# Antibody Fv variants against ribonuclease VapC

The target is ribonuclease VapC from Alphaproteobacteria, a member of a toxin family found in bacterial toxin–antitoxin systems. Its binding site consists of helices and adjoining loops, with both hydrophobic and charged side chains.

Target sequence: MADRLLLDTCAMIWLSQGEPVADAAMAAIDAVEAAGEPISLSVMSAWELGLLVATGRIASTKPPLRWFQDFVAAADVTVEAVTADILIASSCLPAPVHGDPMDRILIATAREHDLTIVTRDRAILAYGEAGHVRTLAC

Starting Fv: VH: QVQLVQSGAEVKKPGASVKVSCKASGYIGAFSDIHWVRQAPGQGLEWMGYIRFRSGKTKYNEKFKGKATMTSDTSASTAYMELSSLRSDDTAVYYCARKNLARGFALLYWGQGTTVTVSS VL: DIVMTQSPSTLSASVGDRVTITCKASQSISDWLAWYQQKPGKAPKLLISDATTLQSGVPSRFSGSGSGTEFTLTISSLQPDDFATYFCQQYKSKPYTFGQGTKLEIK

The two are predicted to dock like this:
């Protein structure tokens, strides 16, 4: 049974640009598509994408909302809401965990929905090695 | 940098079939679709459908269901379109094309086209 | 299916002229529209996406405008390289559909 996946914002950006990602991540994405399962994003990725474009950290020829919507449509993505349950869970994550609120919200989202986080973020990967969330380096 | 190189021109008799290939150069990432577009002589462009290159999932324009069959071979970086039961009105140039997902759904990269001629 | 209707079908113009080609959709497509240029024997070339976004490497004399059901491609000062056939395409709803084309000829 294929693991259900939650992309972080950078993974979404790399995949939308057609950039290479790790073979294990590609295999996991292929397995999820073959099983007919949707891939998840947090709605917070829209905020992060918008900020990256607005601050000039990444270049875009289209509005960030259009970029996000195009990816969601193309990848048949489920957009996970940030609920009060997820926000409170993000404050109560098992220690030790990095203090970055965005990472905590992503981790809490993955734990709530039983998802594997696809990421290059070293802090999230380290938290996964501690066994508190499943992760997959991309 | 992205190139789509199609197979050469084909001449077929009515009732035959033809398989056009479209080889992509470079990296083919997740969620990459290969679209097929036809252009009959002196006519406009017609969208035939697409194939999700890595998964093989397809979407056909209803007009071409039963006529066209799209497949992909990830190990060869090649998409195929087979036309069956050819008639003279299948004579056209057939293009493959790709979008760049980060830049939108418009077709940015085009193959050179494959002319299929159906004559008795 | 969404029908895309271009006007005019043929347009004669001289180098330096300002040219306008229109495209009308049978129902709203918001701004999900592209413009392509095609020269004889060549594949189409994307000029404009999302109704107004000029593609990299396309000269700034090309511009697109409109939303909803009516769209315009404008060439502000024709150059010899611009004599070609132009197509609009909607990609809001499948099947994606093209306009019938506008042939831009030298006067």
């Amino acid at each position: 049974m294929a693991d259900r996946l939650l992309l972080d914002t950078c993974a979404m950006i790399w995949l939308s640009q057609g950039e290479p990602v790790a073979d294990a991540a590609m295999a996991a994405i292929d397995a999820v598509e073959a099983a007919g399962e949707p891939i998840s994003l947090s709605v917070m990725s829209a905020w992060e994408l918008g900020l990256l474009v607005a601050t000039g950290r990444i270049a875009s020829t289209k509005p960030p909302l259009r970029w996000f919507q195009d990816f969601v449509a193309a990848a048949d993505v489920t957009v996970e809401a940030v609920t009060a349950d997820i926000l409170i869970a993000s404050s109560c994550l098992p220690a030790p965990v990095h203090g970055d609120p965005m990472d905590r919200i992503l981790i809490a989202t993955a734990r709530e929905h039983d998802l594997t986080i696809v990421t290059r973020d070293r802090a999230i990967l380290a938290y996964g090695e501690a066994g508190h969330v499943r992760t997959l380096a991309c | 940098q992205v190139q789509l190189v199609q197979s050469g021109a084909e001449v077929k008799k009515p009732g035959a079939s033809v398989k056009v290939s479209c080889k992509a150069s470079g990296y083919i990432g997740a969620f990459s679709d290969i679209h097929w577009v036809r252009q009959a002589p002196g006519q406009g462009l017609e969208w035939m459908g697409y194939i999700r290159f890595r998964s093989g999932k397809t979407k056909y324009n209803e007009k071409f269901k039963g006529k066209a069959t799209m497949t992909s071979d990830t190990s060869a970086s090649t998409a195929y379109m087979e036309l069956s039961s050819l008639r003279s009105d299948d004579t056209a140039v057939y293009y493959c094309a790709r979008k760049n997902l980060a830049r939108g759904f418009a077709l940015l990269y085009w193959g050179q086209g494959t002319t299929v001629t159906v004559s008795s | 299916d969404i029908v895309m209707t271009q006007s005019p079908s043929t347009l004669s113009a001289s180098v330096g002229d300002r040219v306008t080609i229109t495209c009308k959709a049978s129902q709203s497509i918001s701004d999900w529209l592209a413009w392509y240029q095609q020269k004889p024997g060549k594949a189409p070339k994307l000029l404009i996406s999302d109704a107004t976004t000029l593609q990299s490497g396309v000269p700034s004399r090309f511009s697109g405008s409109g939303s909803g059901t009516e769209f315009t491609l404008t060439i502000s000062s024709l150059q010899p390289d611009d004599f070609a056939t132009y197509f609009c395409q909607q990609y809001k709803s499948k099947p994606y559909t093209f306009g019938q084309g506008t042939k831009l000829e030298i006067k």

The site includes the target's hydrophobic Leu15, Met26, Ile29, Ile39 and Phe71, its acidic Asp30, Glu33, Asp70 and Asp76, and its basic Lys62 and Arg66. Numbering is sequential along each chain and follows no antibody scheme.

All structures and binding changes here are computed from predicted interfaces, and none is measured. Each variant is built from and compared with the parent sequence, the best design up to that point.

## Heavy-chain Arg54Glu

Heavy-chain Arg54 in CDR-H2 lies against target Met26 and forms a salt bridge with Asp30. With glutamate here, the variant is expected to be a much weaker binder. It has no reliable predicted pose, but repulsion from target Asp30 is a plausible cause.

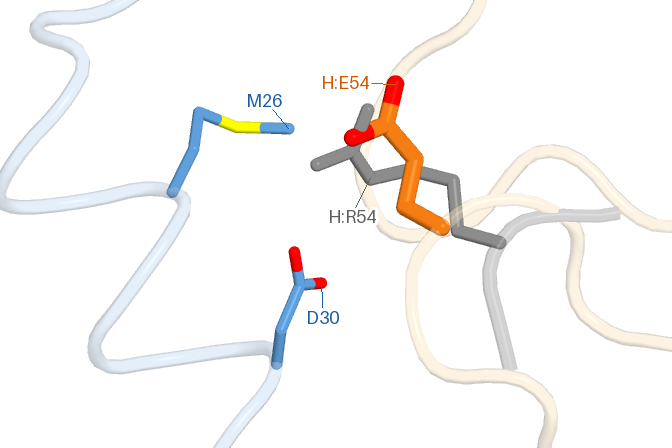
Heavy-chain Arg54Glu beside target Met26 and Asp30, with the old side chain gray, the new one orange and target residues blue. The close-ups each come from a single predicted structure, whose polar contacts are dashed; the description keeps to bonds found in a majority of the models.

## Heavy-chain Arg54Lys

Lysine keeps the positive charge that heavy-chain Arg54 brings to target Asp30. This variant scores far below the parent sequence, and its placement is also uncertain. Charge alone appears insufficient: the reach and flat, hydrogen-bonding guanidinium group of arginine may matter too.

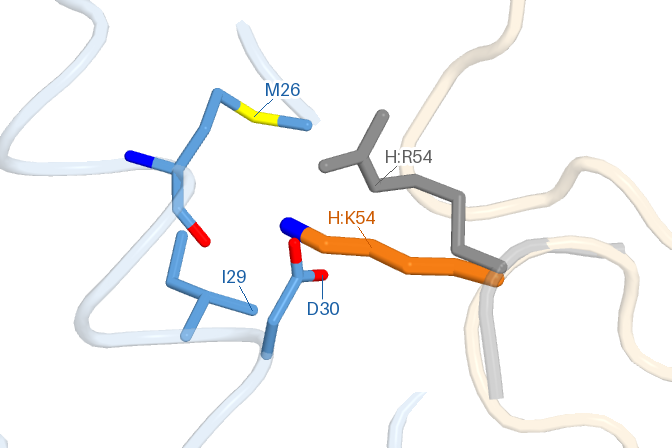
Heavy-chain Arg54Lys, overlaid on the parent's pose, with target Met26, Ile29 and Asp30.

## Heavy-chain Ala102Ser

In CDR-H3, heavy-chain Ala102 touches target Gln17 and shares a backbone-to-backbone hydrogen bond with Ser16. Swapping in serine leaves predicted binding about the same, and alanine stays. The Gln17 contact goes, while the hydrogen bond, which needs no particular side chain, persists.

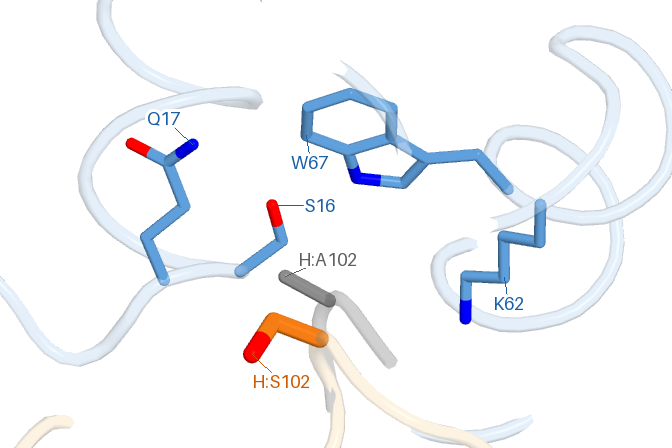
Heavy-chain Ala102Ser with target Ser16, Gln17, Lys62 and Trp67.

## Heavy-chain Ser32Asp

Heavy-chain Ser32 in CDR-H1 has no lasting contact with the target. Aspartate here is predicted to strengthen binding and enters the parent sequence. It makes no stable contact either, so the contacts do not explain the gain.

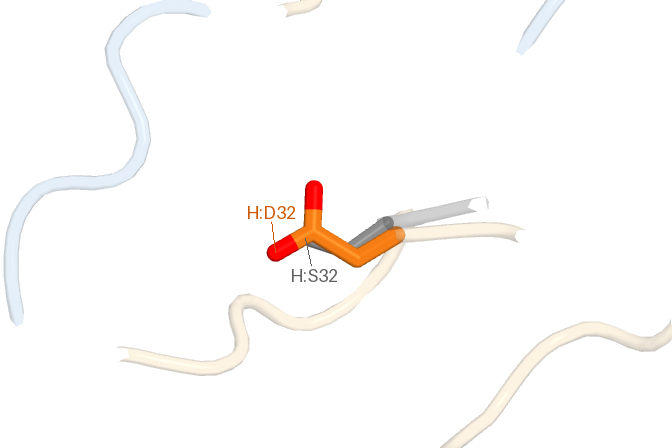
Heavy-chain Ser32Asp, with no target residue near enough to draw.

## Heavy-chain Phe31Leu and Lys57His

This variant puts leucine at heavy-chain Phe31 in CDR-H1 and histidine at heavy-chain Lys57 in CDR-H2. The phenylalanine nestles among target Leu15, Ile29, Glu33, Ile39, Phe71 and Ala75, and the lysine pairs with target Asp76.

The modelled interface deteriorates, and neither swap is kept. Leucine reaches only target Leu15, Phe71 and Ala75, while histidine, shorter than lysine and mostly neutral, loses the salt bridge. Either loss could contribute.

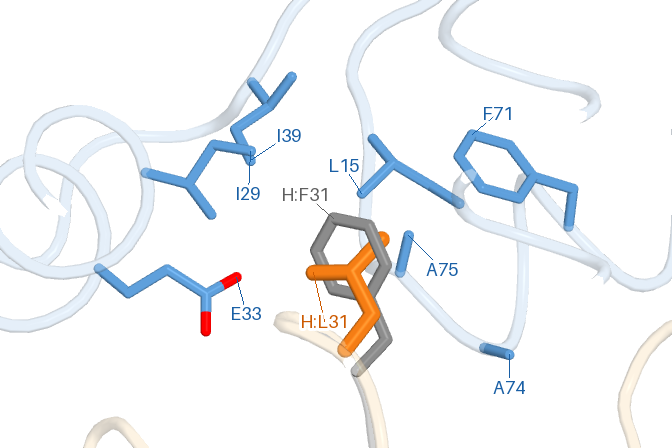
Heavy-chain Phe31Leu with target Leu15, Ile29, Glu33, Ile39, Phe71, Ala74 and Ala75.

## Heavy-chain Tyr50Met and light-chain Trp32Val

Methionine replaces heavy-chain Tyr50, a CDR-H2 residue without persistent target contacts, and valine replaces light-chain Trp32, which leans from CDR-L1 onto target Arg66. The result is a better predicted binder, and both swaps are carried forward.

The methionine makes no stable contact, and the valine only grazes target Asp70. Elsewhere, heavy-chain Phe31 trades target Ile29 for Leu7 and Val77, and heavy-chain Arg52 gains a hydrogen bond to the backbone of target Ala75. Heavy-chain Leu101 loses its links to target Lys62 and Ala74. The interface may settle differently, but neither swap can be credited alone.

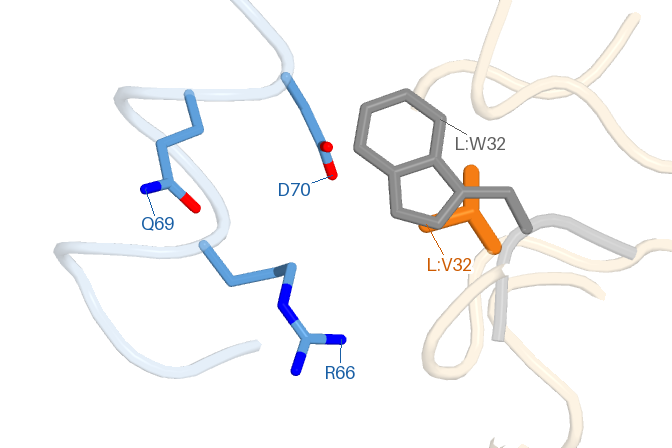
Light-chain Trp32Val with target Arg66, Gln69 and Asp70.

## Heavy-chain Gly29Trp

Heavy-chain Gly29 in CDR-H1 just brushes target Met26. Tryptophan in its place is predicted to weaken binding greatly, so glycine stays.

The new residue contacts target Leu15, Ser16 and Gly18 and hydrogen-bonds to the Leu15 backbone. However, heavy-chain Ala30 loses target Ile29, and heavy-chain Phe31 exchanges target Leu7 and Val77 for Ile29. The added bulk or lost flexibility may cost this loop more than the new contacts repay.

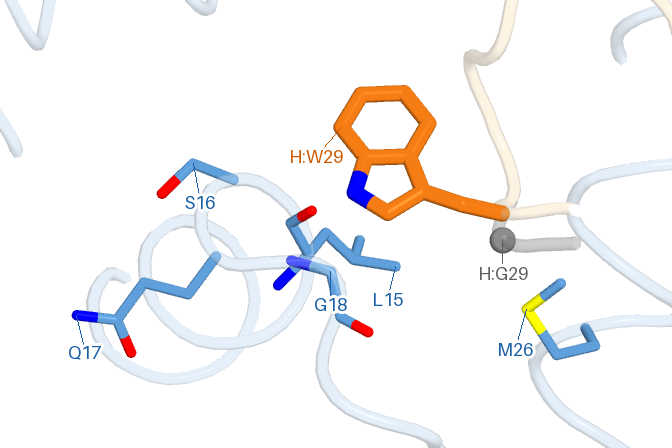
Heavy-chain Gly29Trp with target Leu15, Ser16, Gln17, Gly18 and Met26.

## Heavy-chain Phe105Leu

Heavy-chain Phe105 in CDR-H3 rests on target Trp67, Asp70, Phe71 and Ala74. With leucine here, the modelled interface improves, and the variant becomes the parent sequence.

Leucine touches only target Asp70, but heavy-chain Leu101 recovers its backbone hydrogen bond to target Lys62. Heavy-chain Phe31 meets target Ile29 and Glu33 in place of Leu7 and Val77, and heavy-chain Arg52 releases target Ala75. The smaller side chain may let neighboring residues seat more comfortably.

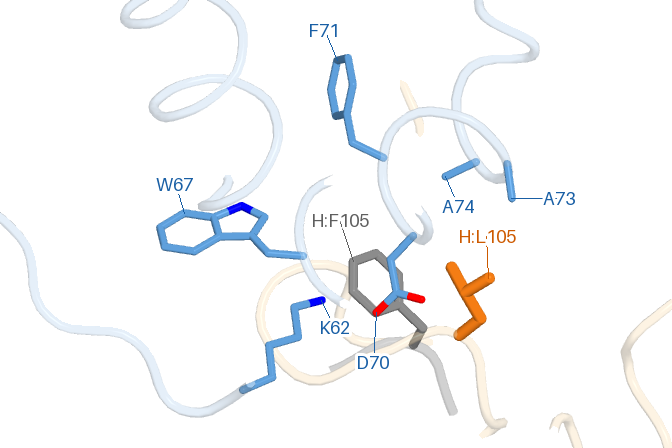
Heavy-chain Phe105Leu with target Lys62, Trp67, Asp70, Phe71, Ala73 and Ala74.

## Heavy-chain Tyr27Leu

Heavy-chain Tyr27 in CDR-H1 covers the target loop at Gly18, Glu19 and Pro20. The leucine variant scores about level with the parent sequence and is not adopted. Leucine holds none of those contacts, which suggests that they contribute little.

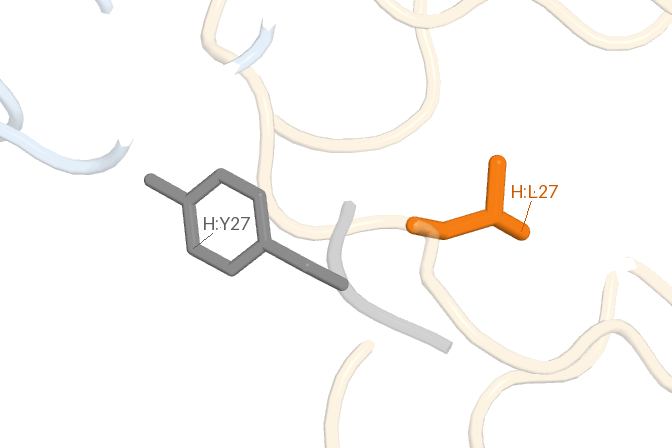
Heavy-chain Tyr27Leu, with the parent overlaid on the new pose and no target residue close enough to draw.

## Heavy-chain Arg52Lys

From CDR-H2, heavy-chain Arg52 forms a salt bridge with target Glu33 and a hydrogen bond to the Ala74 backbone. Lysine gives a poorer predicted binder, so arginine remains.

Lysine keeps both interactions and adds a bridge to target Asp76, but heavy-chain Lys57 loses its own bridge to Glu33. Arginine may suit the geometry of this shared charge network better.

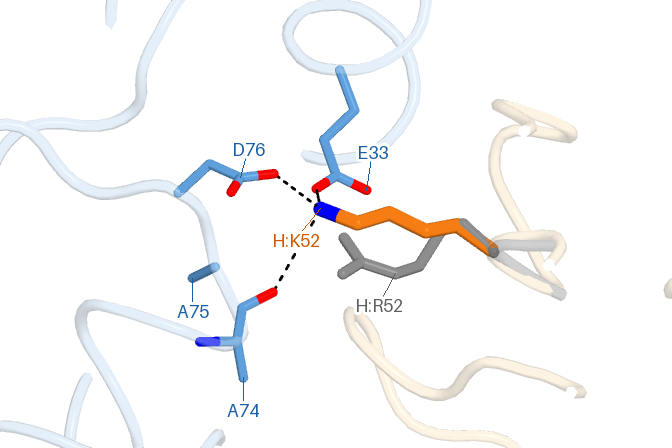
Heavy-chain Arg52Lys with target Glu33, Ala74, Ala75 and Asp76.

## Light-chain Asp50Ser

Light-chain Asp50 in CDR-L2 sits against target Arg66 in a salt bridge. Predicted binding is essentially unchanged with serine, and the parent sequence stands. Serine scarcely reaches Arg66, so the bridge seems dispensable, perhaps because its benefit only offsets the cost of shedding water from the charges.

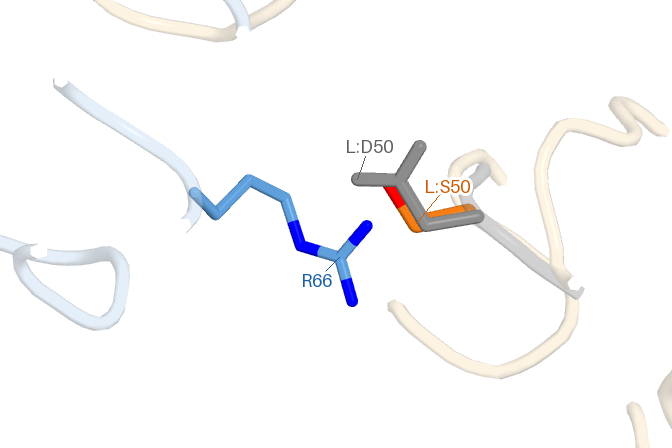
Light-chain Asp50Ser with target Arg66.

## Heavy-chain Arg54Gly

This swap removes the side chain with which heavy-chain Arg54 engages target Met26 and Asp30. The modelled interface deteriorates sharply. Glycine makes only a faint contact with Asp30, and heavy-chain Lys57 loses its bridge to target Glu33. The missing packing and charge pairing probably outweigh a new contact between heavy-chain Leu101 and target Phe71.

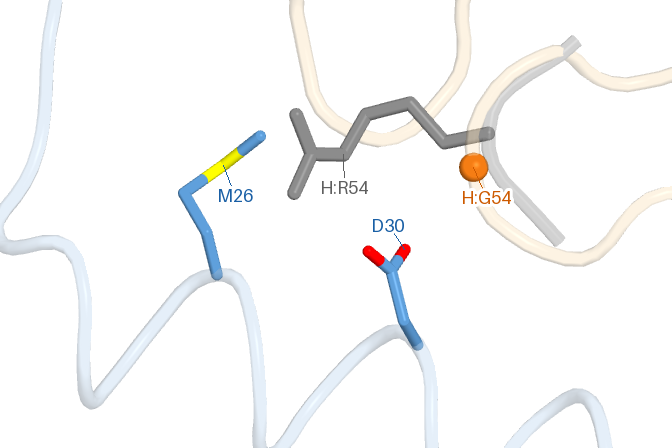
Heavy-chain Arg54Gly with target Met26 and Asp30.

## Heavy-chain Lys99Ile

Heavy-chain Lys99 in CDR-H3 lightly touches target Ala74. With isoleucine, the variant is expected to bind about as well as the parent sequence, which is retained. Isoleucine has no lasting target contact. The bridge from heavy-chain Lys57 to target Asp76 and the hydrogen bond from heavy-chain Ala102 to target Ser16 also disappear, suggesting that neither is essential here.

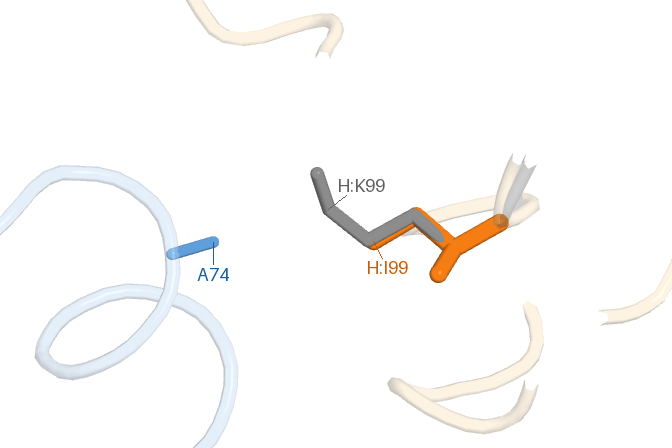
Heavy-chain Lys99Ile with target Ala74.

## Heavy-chain Phe31Leu

Leucine now replaces heavy-chain Phe31, in the largely hydrophobic patch around target Leu15 and Phe71, as the only swap. Predicted binding holds roughly steady, and phenylalanine stays.

Leucine contacts just target Phe71 and Ala75. Heavy-chain Ser55 picks up target Asp30, while heavy-chain Tyr27 and Lys57 lose target Glu19 and Glu33, respectively. This tolerance points toward heavy-chain Lys57His, or the combination, as the liability in the earlier paired swap, although the parent sequence has changed since.

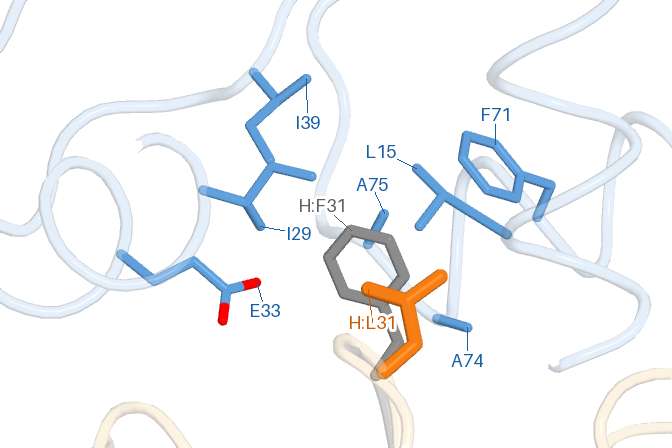
Heavy-chain Phe31Leu among target Leu15, Ile29, Glu33, Ile39, Phe71, Ala74 and Ala75.

## Heavy-chain Arg54Leu

Leucine offers an uncharged, hydrophobic side chain where heavy-chain Arg54 meets target Met26 and Asp30. The variant scores below the parent sequence and is set aside.

The pose shifts, leaving leucine against target Asp30, Glu33 and Ala34. Heavy-chain Tyr27 leaves the target's Gly18–Pro20 loop, and both it and the backbone of heavy-chain Ala30 hydrogen-bond to Asp30. These contacts may partly compensate for the lost salt bridge.

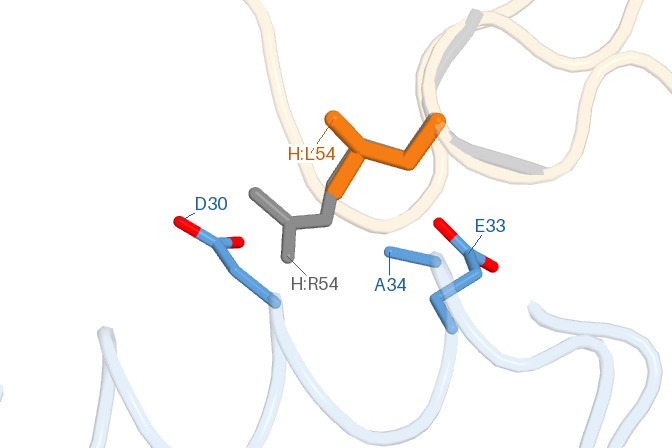
Heavy-chain Arg54Leu, with the parent overlaid on the new pose, beside target Asp30, Glu33 and Ala34.

## Heavy-chain Ser32Asp, Tyr50Met and Phe105Leu with light-chain Trp32Val

The best design combines these four swaps. It is expected to be a much stronger binder than the starting Fv, and its interface is predicted with confidence.

Best Fv: VH: QVQLVQSGAEVKKPGASVKVSCKASGYIGAFDDIHWVRQAPGQGLEWMGMIRFRSGKTKYNEKFKGKATMTSDTSASTAYMELSSLRSDDTAVYYCARKNLARGLALLYWGQGTTVTVSS VL: DIVMTQSPSTLSASVGDRVTITCKASQSISDVLAWYQQKPGKAPKLLISDATTLQSGVPSRFSGSGSGTEFTLTISSLQPDDFATYFCQQYKSKPYTFGQGTKLEIK

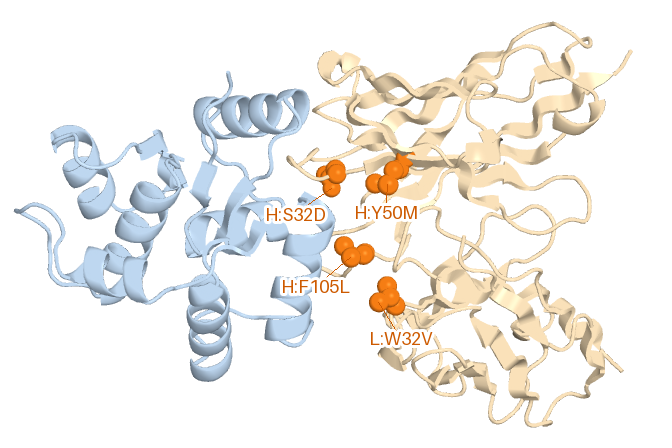
The whole final complex, with the target pale blue, the binder pale orange and side chains that differ from the start as orange spheres.

## What the predictions favor

The clearest preference is for basic CDR-H2 residues facing the target's acidic ones. Heavy-chain position 54 favors arginine against target Met26 and Asp30, above glutamate, lysine, glycine and leucine. Heavy-chain Arg52 and Lys57 extend the network to target Glu33 and Asp76, with arginine preferred over lysine at 52.

Heavy-chain position 31 suits a hydrophobic side chain near target Phe71, either phenylalanine or leucine. In CDR-H3, Leu101 and Ala102 supply packing and backbone hydrogen bonds, and leucine is favored over phenylalanine at 105. Light-chain Asp31 and Asp50 pair with target Arg66, though Asp50 can give way to serine. Heavy-chain Asp32 is also favored, as is heavy-chain Met50 together with light-chain Val32, despite little direct contact.

The predictions argue against replacing heavy-chain Arg54 or Arg52, even with the same charge, and against putting a bulky tryptophan at heavy-chain Gly29. At this site, a side chain that touches more of the target does not necessarily make a better predicted binder.